# Shaping a minibinder against the glycine cleavage H protein

Our target is a bacterial glycine cleavage system H protein, and our starting design is a helical minibinder of 94 residues.

Target sequence: MSTYPDDLLYSRDHTWARVDDTVVTIGITDFAQENLGDIISVDLYTVDSAVKQGEPFGLIESSKATVELIAPVSGDIIAVNEDLFDDVGVLECDVYDAGWMIAVAIDRVDELDDLLDPDDYEEYVDQVQGRR

Starting design: SRRERLRALQRAAVILNKLSKRLEGPEREYAPPVLTEFARYAVRGSVSDEELVEFARAVIEMIERFLESPLAGEAAEEFEEYREELREIARRFG

Modelled complex:
């Protein structure tokens, strides 16, 4: 069974959050990537956009669906991985490092308390799937 | 290394974002263009030593103006520490 990296936090919308002081780097989990199938394109809010916990920061188009990317934290985008616009294949190989999507300067540290640690995220995924 | 430069860039951006939340009036508008510039180097997937040092010096200059203003108040010691962090980044990569 794939384990989720132990240095990340996770949302119920299947994003990961790597917290480094007050900068949060965000991408999708391998669970989300597997469920999307063949990713066609990624569209992200621009740098300097405000995002709010629970609201979109972008969109993924795949062979199966078009899915909104939901921000796990509120703040201002200070970096975007535009390499994903040219080469989405990175998301099939490494969602947790090279597949990062945005970096957010957070303005509400307390929102991190709403995120799941790796064990709780794994339990949540099991619940969503029923029997895995 | 590339990862070290990108982390230093993100740290400078965090410091700038903290500063921007303390600024008032027209000076508050200076942070977004600098943060956007930081992000452009992150999107490129690399930042040179010279570029990173230039960004760090820019944020240092903004902190120095803040520290000389009445807005600093009780935050002065905090921003003096941030300035020293940026100086260390500039020394390490310059």
């Amino acid at each position: 069974m794939s384990t989720y990296p132990d240095d990340l936090l996770y949302s119920r919308d299947h994003t990961w959050a790597r917290v480094d002081d007050t900068v949060v780097t965000i991408g999708i989990t391998d669970f989300a990537q597997e469920n999307l199938g063949d990713i066609i394109s990624v569209d992200l809010y621009t740098v300097d956009s405000a995002v709010k916990q629970g609201e979109p920061f972008g969109l993924i188009e795949s062979s199966k669906a078009t899915v909104e990317l939901i921000a796990p934290v509120s703040g201002d985008i200070i970096a975007v991985n535009e390499d994903l616009f040219d080469d989405v294949g990175v998301l099939e190989c490494d969602v947790y490092d090279a597949g990062w999507m945005i970096a957010v300067a957070i303005d509400r540290v307390d929102e991190l308390d709403d995120l799941l640690d790796p064990d709780d995220y794994e339990e949540y995924v099991d619940q969503v799937q029923g029997r895995r | 290394s590339r990862r070290e430069r990108l982390r230093a860039l993100q740290r400078a951006a965090v410091i700038l974002n903290k500063l921007s939340k303390r600024l008032e009036g027209p000076e508050r508008e200076y942070a977004p263009p600098v943060l956007t510039e930081f992000a452009r180097y992150a999107v490129r997937g690399s930042v040179s030593d010279e570029e990173l040092v230039e960004f760090a010096r820019a944020v240092i200059e903004m902190i120095e103006r803040f520290l000389e203003s009445p807005l600093a108040g009780e935050a002065a010691e905090e921003f003096e520490e941030y300035r020293e962090e940026l100086r260390e980044i500039a020394r390490r990569f310059g």

Every structure here is predicted, and every verdict on binding is computed from those structures, not measured. At the outset, the modelling cannot say with confidence where the binder sits on the target. Each trial makes one or more swaps in the template, meaning the best design so far, and is judged against it. All swaps are in the binder.

## The faces of helices 1 and 2

Q: In trial 1, what comes of V14T in helix 1, with A39F and A42W in helix 2?

A: The modelled interaction gets weaker. The swaps add a hydroxyl to one helix and large aromatic rings to the other. Neither version has a dependable placement, so there are no contacts to explain the drop. The template is unchanged.

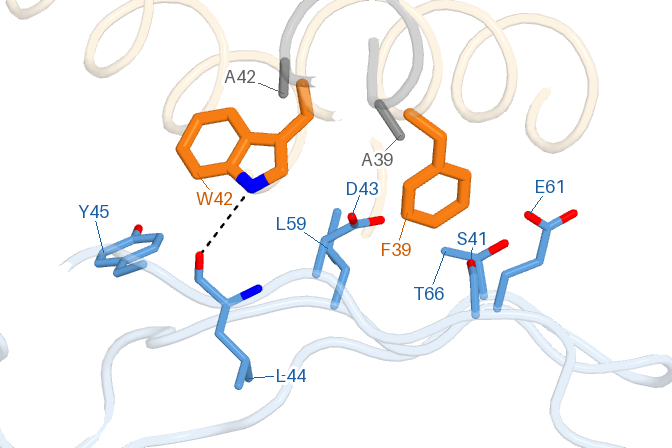
A39F and A42W near target Y45, L59 and E61, with the old binder laid onto the new pose, old side chains in gray, new ones in orange and target residues in blue. Only one of the repeated predictions is pictured each time, with dashes for its possible hydrogen bonds; a bond that most other predictions lack is treated as absent in the text.

Q: Trial 2 combines N17M in helix 1 with T36M and V43R in helix 2. How do they fare?

A: Together they are predicted to diminish binding. Methionines offer flexible nonpolar surface, and arginine might seem a natural partner for this acidic target. Yet the binder's position remains uncertain, leaving the cause unknown. We keep the starting design.

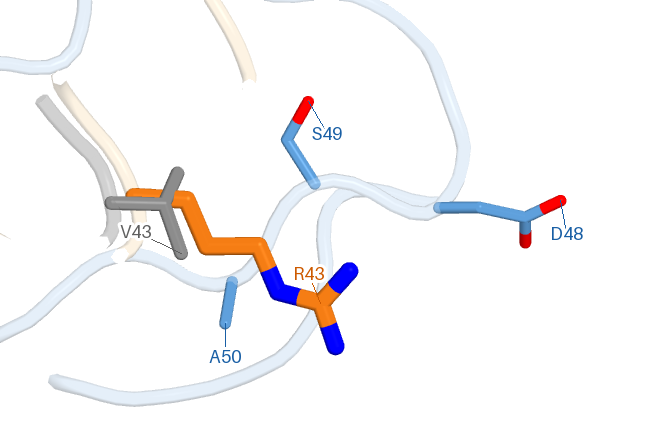
V43R with target D48, S49 and A50.

Q: What about trial 3, with Q10M in helix 1 and A39S and V43T in helix 2?

A: The modelled interaction gets much stronger, and a well-defined binding mode appears. Binder M10 lies against target D20 and V23. Binder S39 rests on target A79 and hydrogen bonds to the backbone of V80, while binder T43 meets target D83.

A small hydroxyl side chain can satisfy an exposed backbone group while letting a helix come close, which may help fix the binder in place. The swaps arrive together, so none can claim the gain alone. All three enter the template.

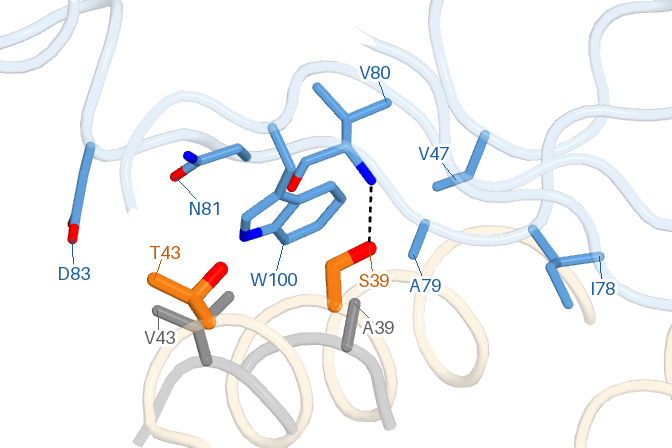
V43T and A39S with target A79, V80, N81 and D83.

Q: Trial 4 makes V14A in helix 1, plus R28K and S39A in helix 2. What follows?

A: This set is predicted to be severely damaging, and the placement becomes uncertain again. In the template, binder V14 grazes target T22, V23 and I78, binder R28 forms a salt bridge with target D48, and binder S39 bonds to the target's V80 backbone.

Alanine at 39 has no hydroxyl for that bond, alanine at 14 offers less surface, and lysine keeps arginine's charge but changes its reach and geometry. Any of these could matter, and none is kept.

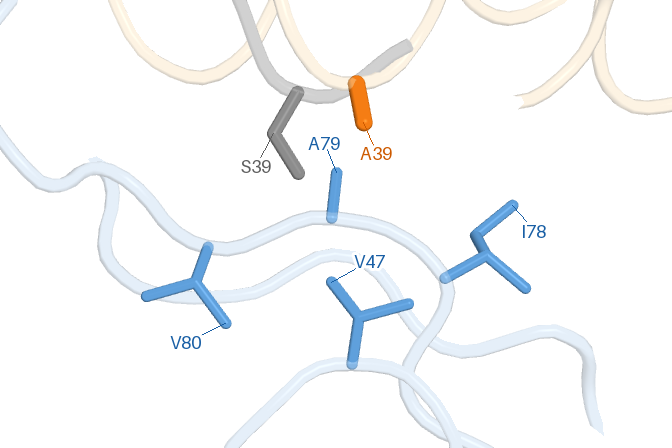
S39A with target I78, A79 and V80.

## Around target D48

Q: Trial 5 changes only S20N, in helix 1. What does the prediction say?

A: Predicted binding diminishes sharply. Binder S20 hydrogen bonds to target D48, whereas the N20 variant has no reliable position on the target. Asparagine can donate hydrogen bonds too, but it is bulkier and holds its donor farther out, so the spacing here probably suits serine. S20 stays.

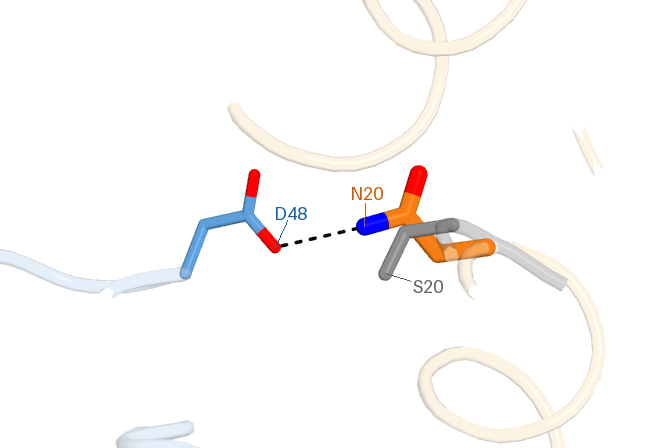
S20N beside target D48.

Q: And trial 6, P32L in helix 2?

A: This swap is predicted to be advantageous. Proline and leucine both lie against target D48, so the contacts alone do not explain the gain. Leucine restores the backbone NH that proline lacks and offers a larger side chain, so a steadier helix or a closer fit is plausible. L32 joins the template.

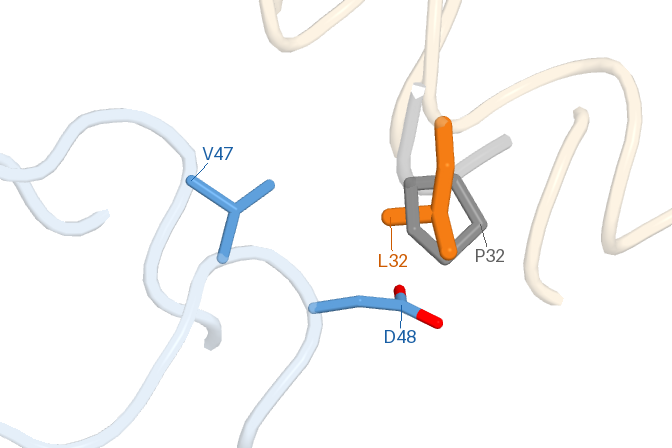
P32L with target V47 and D48.

## Helix 3 and the middle of helix 2

Q: What does E68A, in helix 3, do in trial 7?

A: It is predicted to be tolerated, with essentially no change. Neither glutamate nor alanine makes a lasting contact with the target, so removing this charge apparently matters little to the interface. The template retains E68.

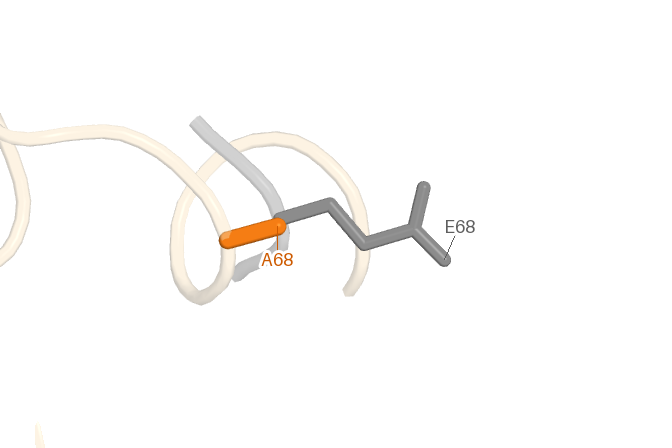
E68A, with no target residue close enough to draw.

Q: Trial 8 tries S39H in helix 2. How does histidine compare?

A: The modelled interaction gets far weaker, and the binder no longer settles into a clear position. Serine fits against target A79 while bonding to the V80 backbone. Histidine is also polar, but its ring probably cannot make that bond without pushing the helix away. Together with trial 4, this suggests that the position needs both small size and a hydrogen-bonding group. We keep S39.

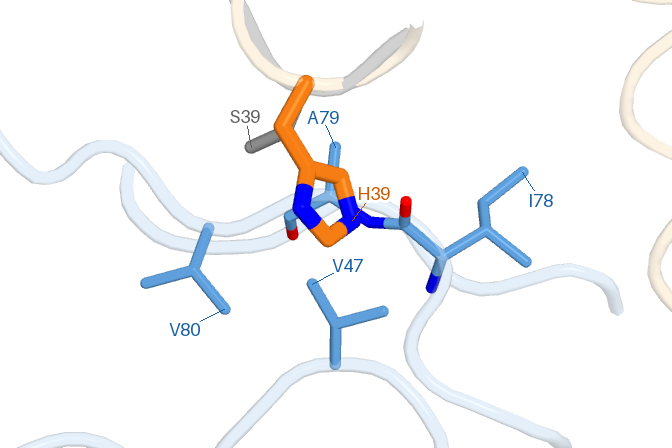
S39H with target I78, A79 and V80.

Q: Next door, trial 9 makes F38M. What is the result?

A: It is predicted to boost binding. Binder F38 lies against target I78 and A79, yet M38 has no persistent contact of its own. Elsewhere, binder R7 now meets target D20, binder V14 reaches target A105, and binder R40 forms a salt bridge with target E82. In exchange, binder M10, L35 and A42 give up their packing against target D20, I78 and W100, respectively.

Replacing a rigid ring with a flexible chain may let the helices settle differently. A swap can evidently help through the rest of the interface while losing its own contacts. M38 is carried forward.

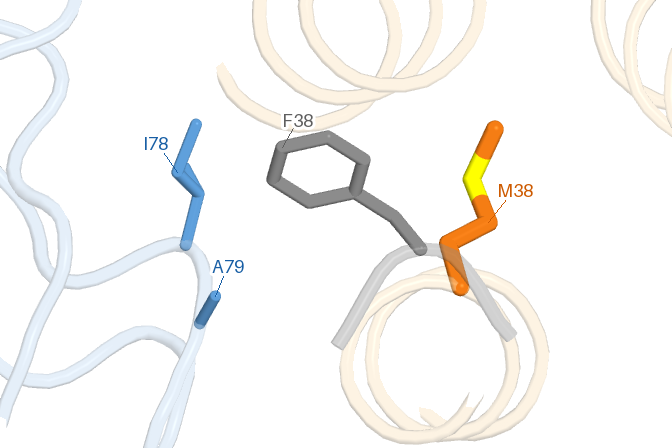
F38M with target I78 and A79.

Q: Trial 10 returns to E68A, now alongside M38. What happens in this setting?

A: The modelled interaction is again about the same. Position 68 stays out of steady contact with either side chain, and the template is left as it is.

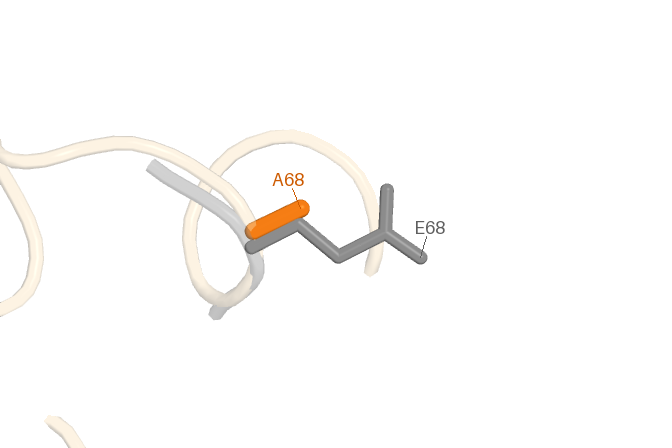
E68A in helix 3, with no target residue within drawing range.

## Along the target surface from D76 to E82

Q: In trial 11, how do K21V in helix 1 and R28K and A42M in helix 2 perform?

A: They are predicted to diminish binding greatly, leaving no trustworthy placement. Binder K21 forms a salt bridge with target D76, which valine cannot do. Lysine at 28 may not reproduce arginine's pairing with target D48. Methionine adds bulk where binder A42 only brushes target A79 and W100.

R28K has now appeared in two heavy predicted losses, but always in company, so its own effect is unresolved. The template stands.

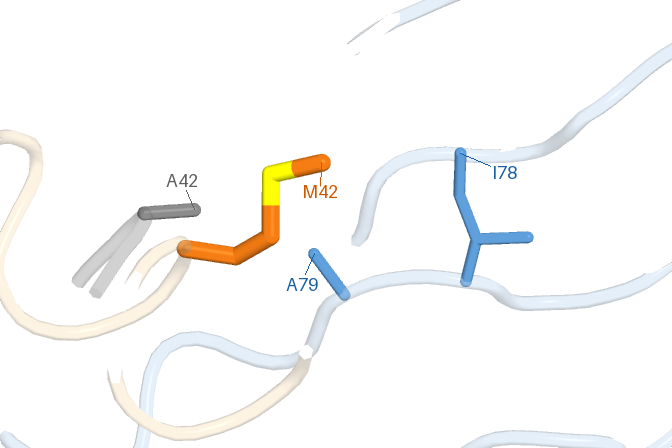
A42M with target I78 and A79.

Q: Trial 12 brings A13L and K21R to helix 1, and R40A to helix 2. Where does that leave us?

A: With a much weaker modelled interaction and an uncertain binding mode. Alanine at 40 cannot maintain the salt bridge to target E82. Arginine at 21 keeps the charge that pairs with target D76, though in a different shape, and leucine may crowd the spot where binder A13 skims target I78. We cannot apportion the loss, and all three are dropped.

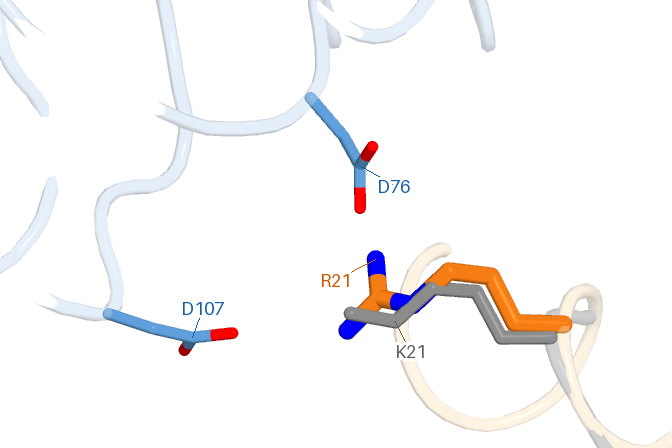
K21R with target D76 and D107.

Q: What is the effect in trial 13 of A13D in helix 1, with R40E and A42I in helix 2?

A: The combination is predicted to be highly damaging, and again no clear placement emerges. R40E turns a partner for target E82 into a like charge. A13D puts a carboxylate by the nonpolar target I78, and A42I adds a branched side chain near target A79 and W100. Repulsion, poor solvation and crowding are all plausible contributors. The template does not change.

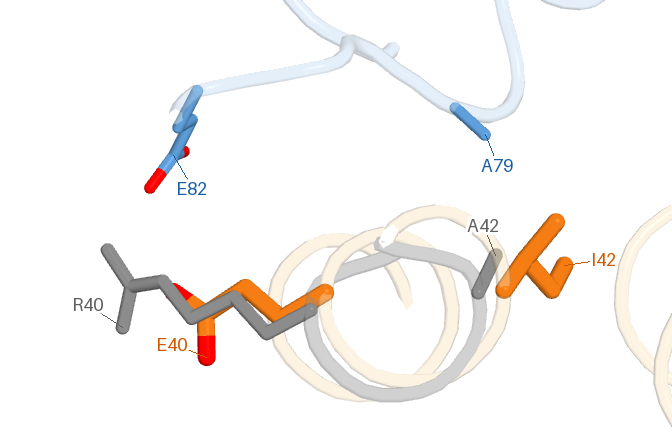
A42I and R40E with target A79 and E82.

Q: Trial 14 pairs N17D and K18M in helix 1 with A42Y in helix 2. Which way does it go?

A: The modelled interaction gets weaker, though the binder still has a defined position. Binder D17 lies against target D76 and I78 as asparagine does, but brings negative charge close to target D48 and D76. Position 18 has no regular target contact before or after.

Binder Y42 sits more fully against target A79 and W100 than alanine does, while binder R7, V14 and T43 lose their packing against target D20, A105 and D83. Charge repulsion or a shift caused by the ring could outweigh the added contact. These swaps are set aside.

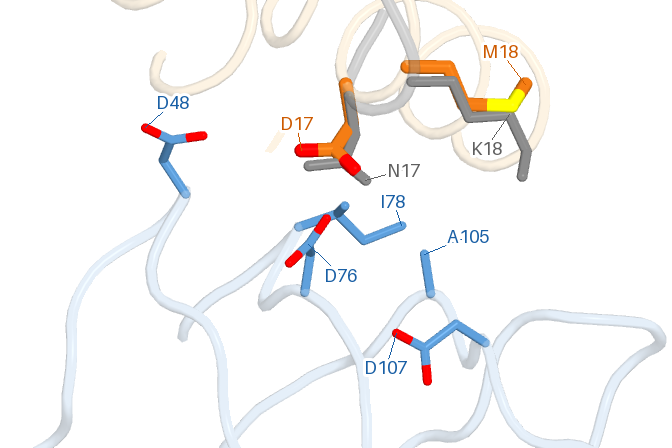
N17D and K18M with target D48, D76 and I78.

## Helix 1, helix 4 and the flank of helix 2

Q: Trial 15 makes the single swap V14D in helix 1. What do you expect?

A: Predicted binding diminishes steeply. Binder V14 rests on target A105. Aspartate instead hydrogen bonds to target T22 and lies against V23, and binder N17 gains a hydrogen bond to target D76.

New hydrogen bonds are therefore no guarantee of improvement. The likely cost is shielding a charge from water beside a largely nonpolar patch, on a target that is already acidic. V14 remains.

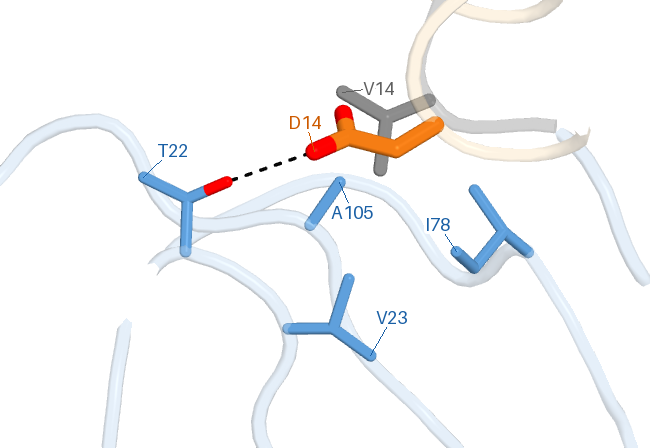
V14D with target T22, V23, I78 and A105.

Q: How does the design respond to E88A, in helix 4, in trial 16?

A: The swap is predicted to be tolerated, with no clear gain or loss. Neither side chain engages the target consistently, much as at position 68. E88 stays in the template.

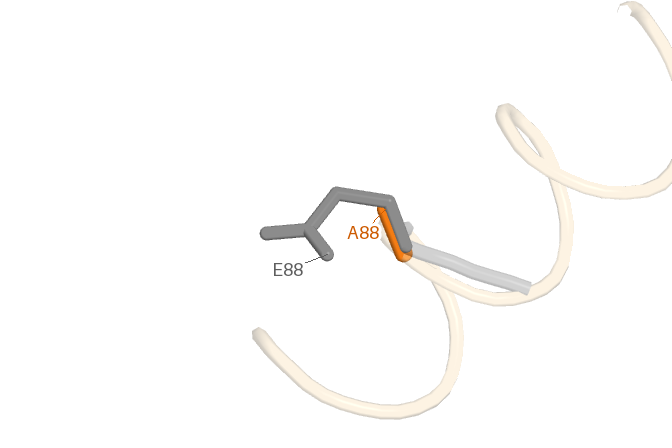
E88A, with no target residue near enough to show.

Q: Trial 17 makes L35F, T36S and R40K, all in helix 2. What is their combined effect?

A: They are predicted to be damaging. Binder F35 lies on target V47, as leucine does. Position 36 trades a glancing contact with target V47 for one with E82, and binder K40 only grazes E82, where arginine forms a salt bridge.

The interface also shifts. Binder M38 comes against target I78 and A79, and binder S39 moves from A79 to E82. Binder V14 and L32 lose touch with target A105 and D48. The missing salt bridge or the larger ring may be responsible, so even swaps within a chemical family can be costly. None is adopted.

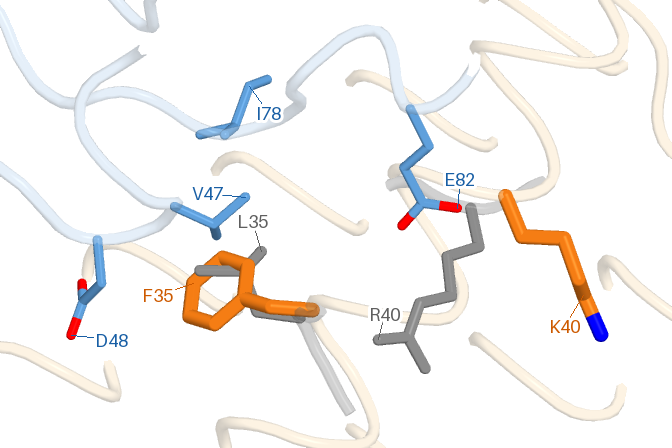
L35F and R40K with target V47, D48, I78 and E82.

## What this target wants

The best design is the template from trial 9, carrying Q10M, P32L, F38M, A39S and V43T. Its modelled interaction is far stronger than that of the starting design, and its interface is predicted with confidence.

Final design: SRRERLRALMRAAVILNKLSKRLEGPEREYALPVLTEMSRYATRGSVSDEELVEFARAVIEMIERFLESPLAGEAAEEFEEYREELREIARRFG

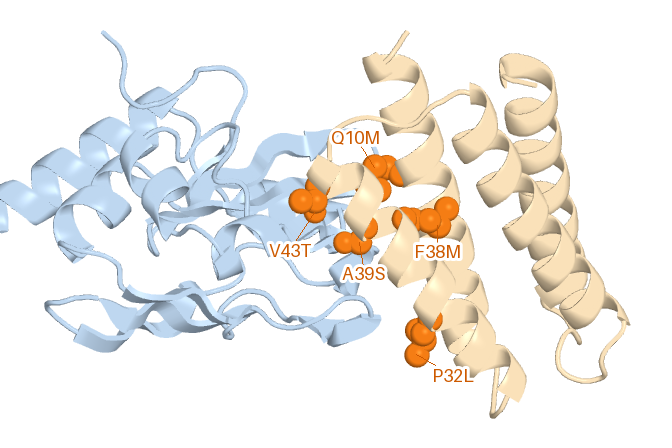
The whole final complex, with the target in pale blue, the binder in pale orange and side chains that differ from the start as orange spheres.

The predictions favor a binder whose first two helices cover a nonpolar patch and meet the acidic residues around it. Moderately sized nonpolar side chains do much of the covering: binder M10 on target V23 and I78, V14 on A105, L35 on V47, and L32 against D48. Neutral binder N17 lies against target D76 and I78. At 38, flexible methionine is preferred to phenylalanine.

Positive side chains serve the rim, where binder R7, K21, R28 and R40 pair with target D20, D76, D48 and E82, respectively. Small hydroxyl side chains suit the close approaches. Binder S39 and T43 both hydrogen bond to the target's V80 backbone, and serine is preferred to asparagine at 20, near target D48.

The clearest things to avoid, according to the predictions, are a negative charge at 14 and larger side chains at 20 and 39. Acids at 13, 17 or 40, extra bulk at 13 or 42, and replacements for the rim's basic residues also look unfavorable, though that evidence comes only from combined swaps. Alanine at 68 or 88, away from the interface, is predicted to make little difference.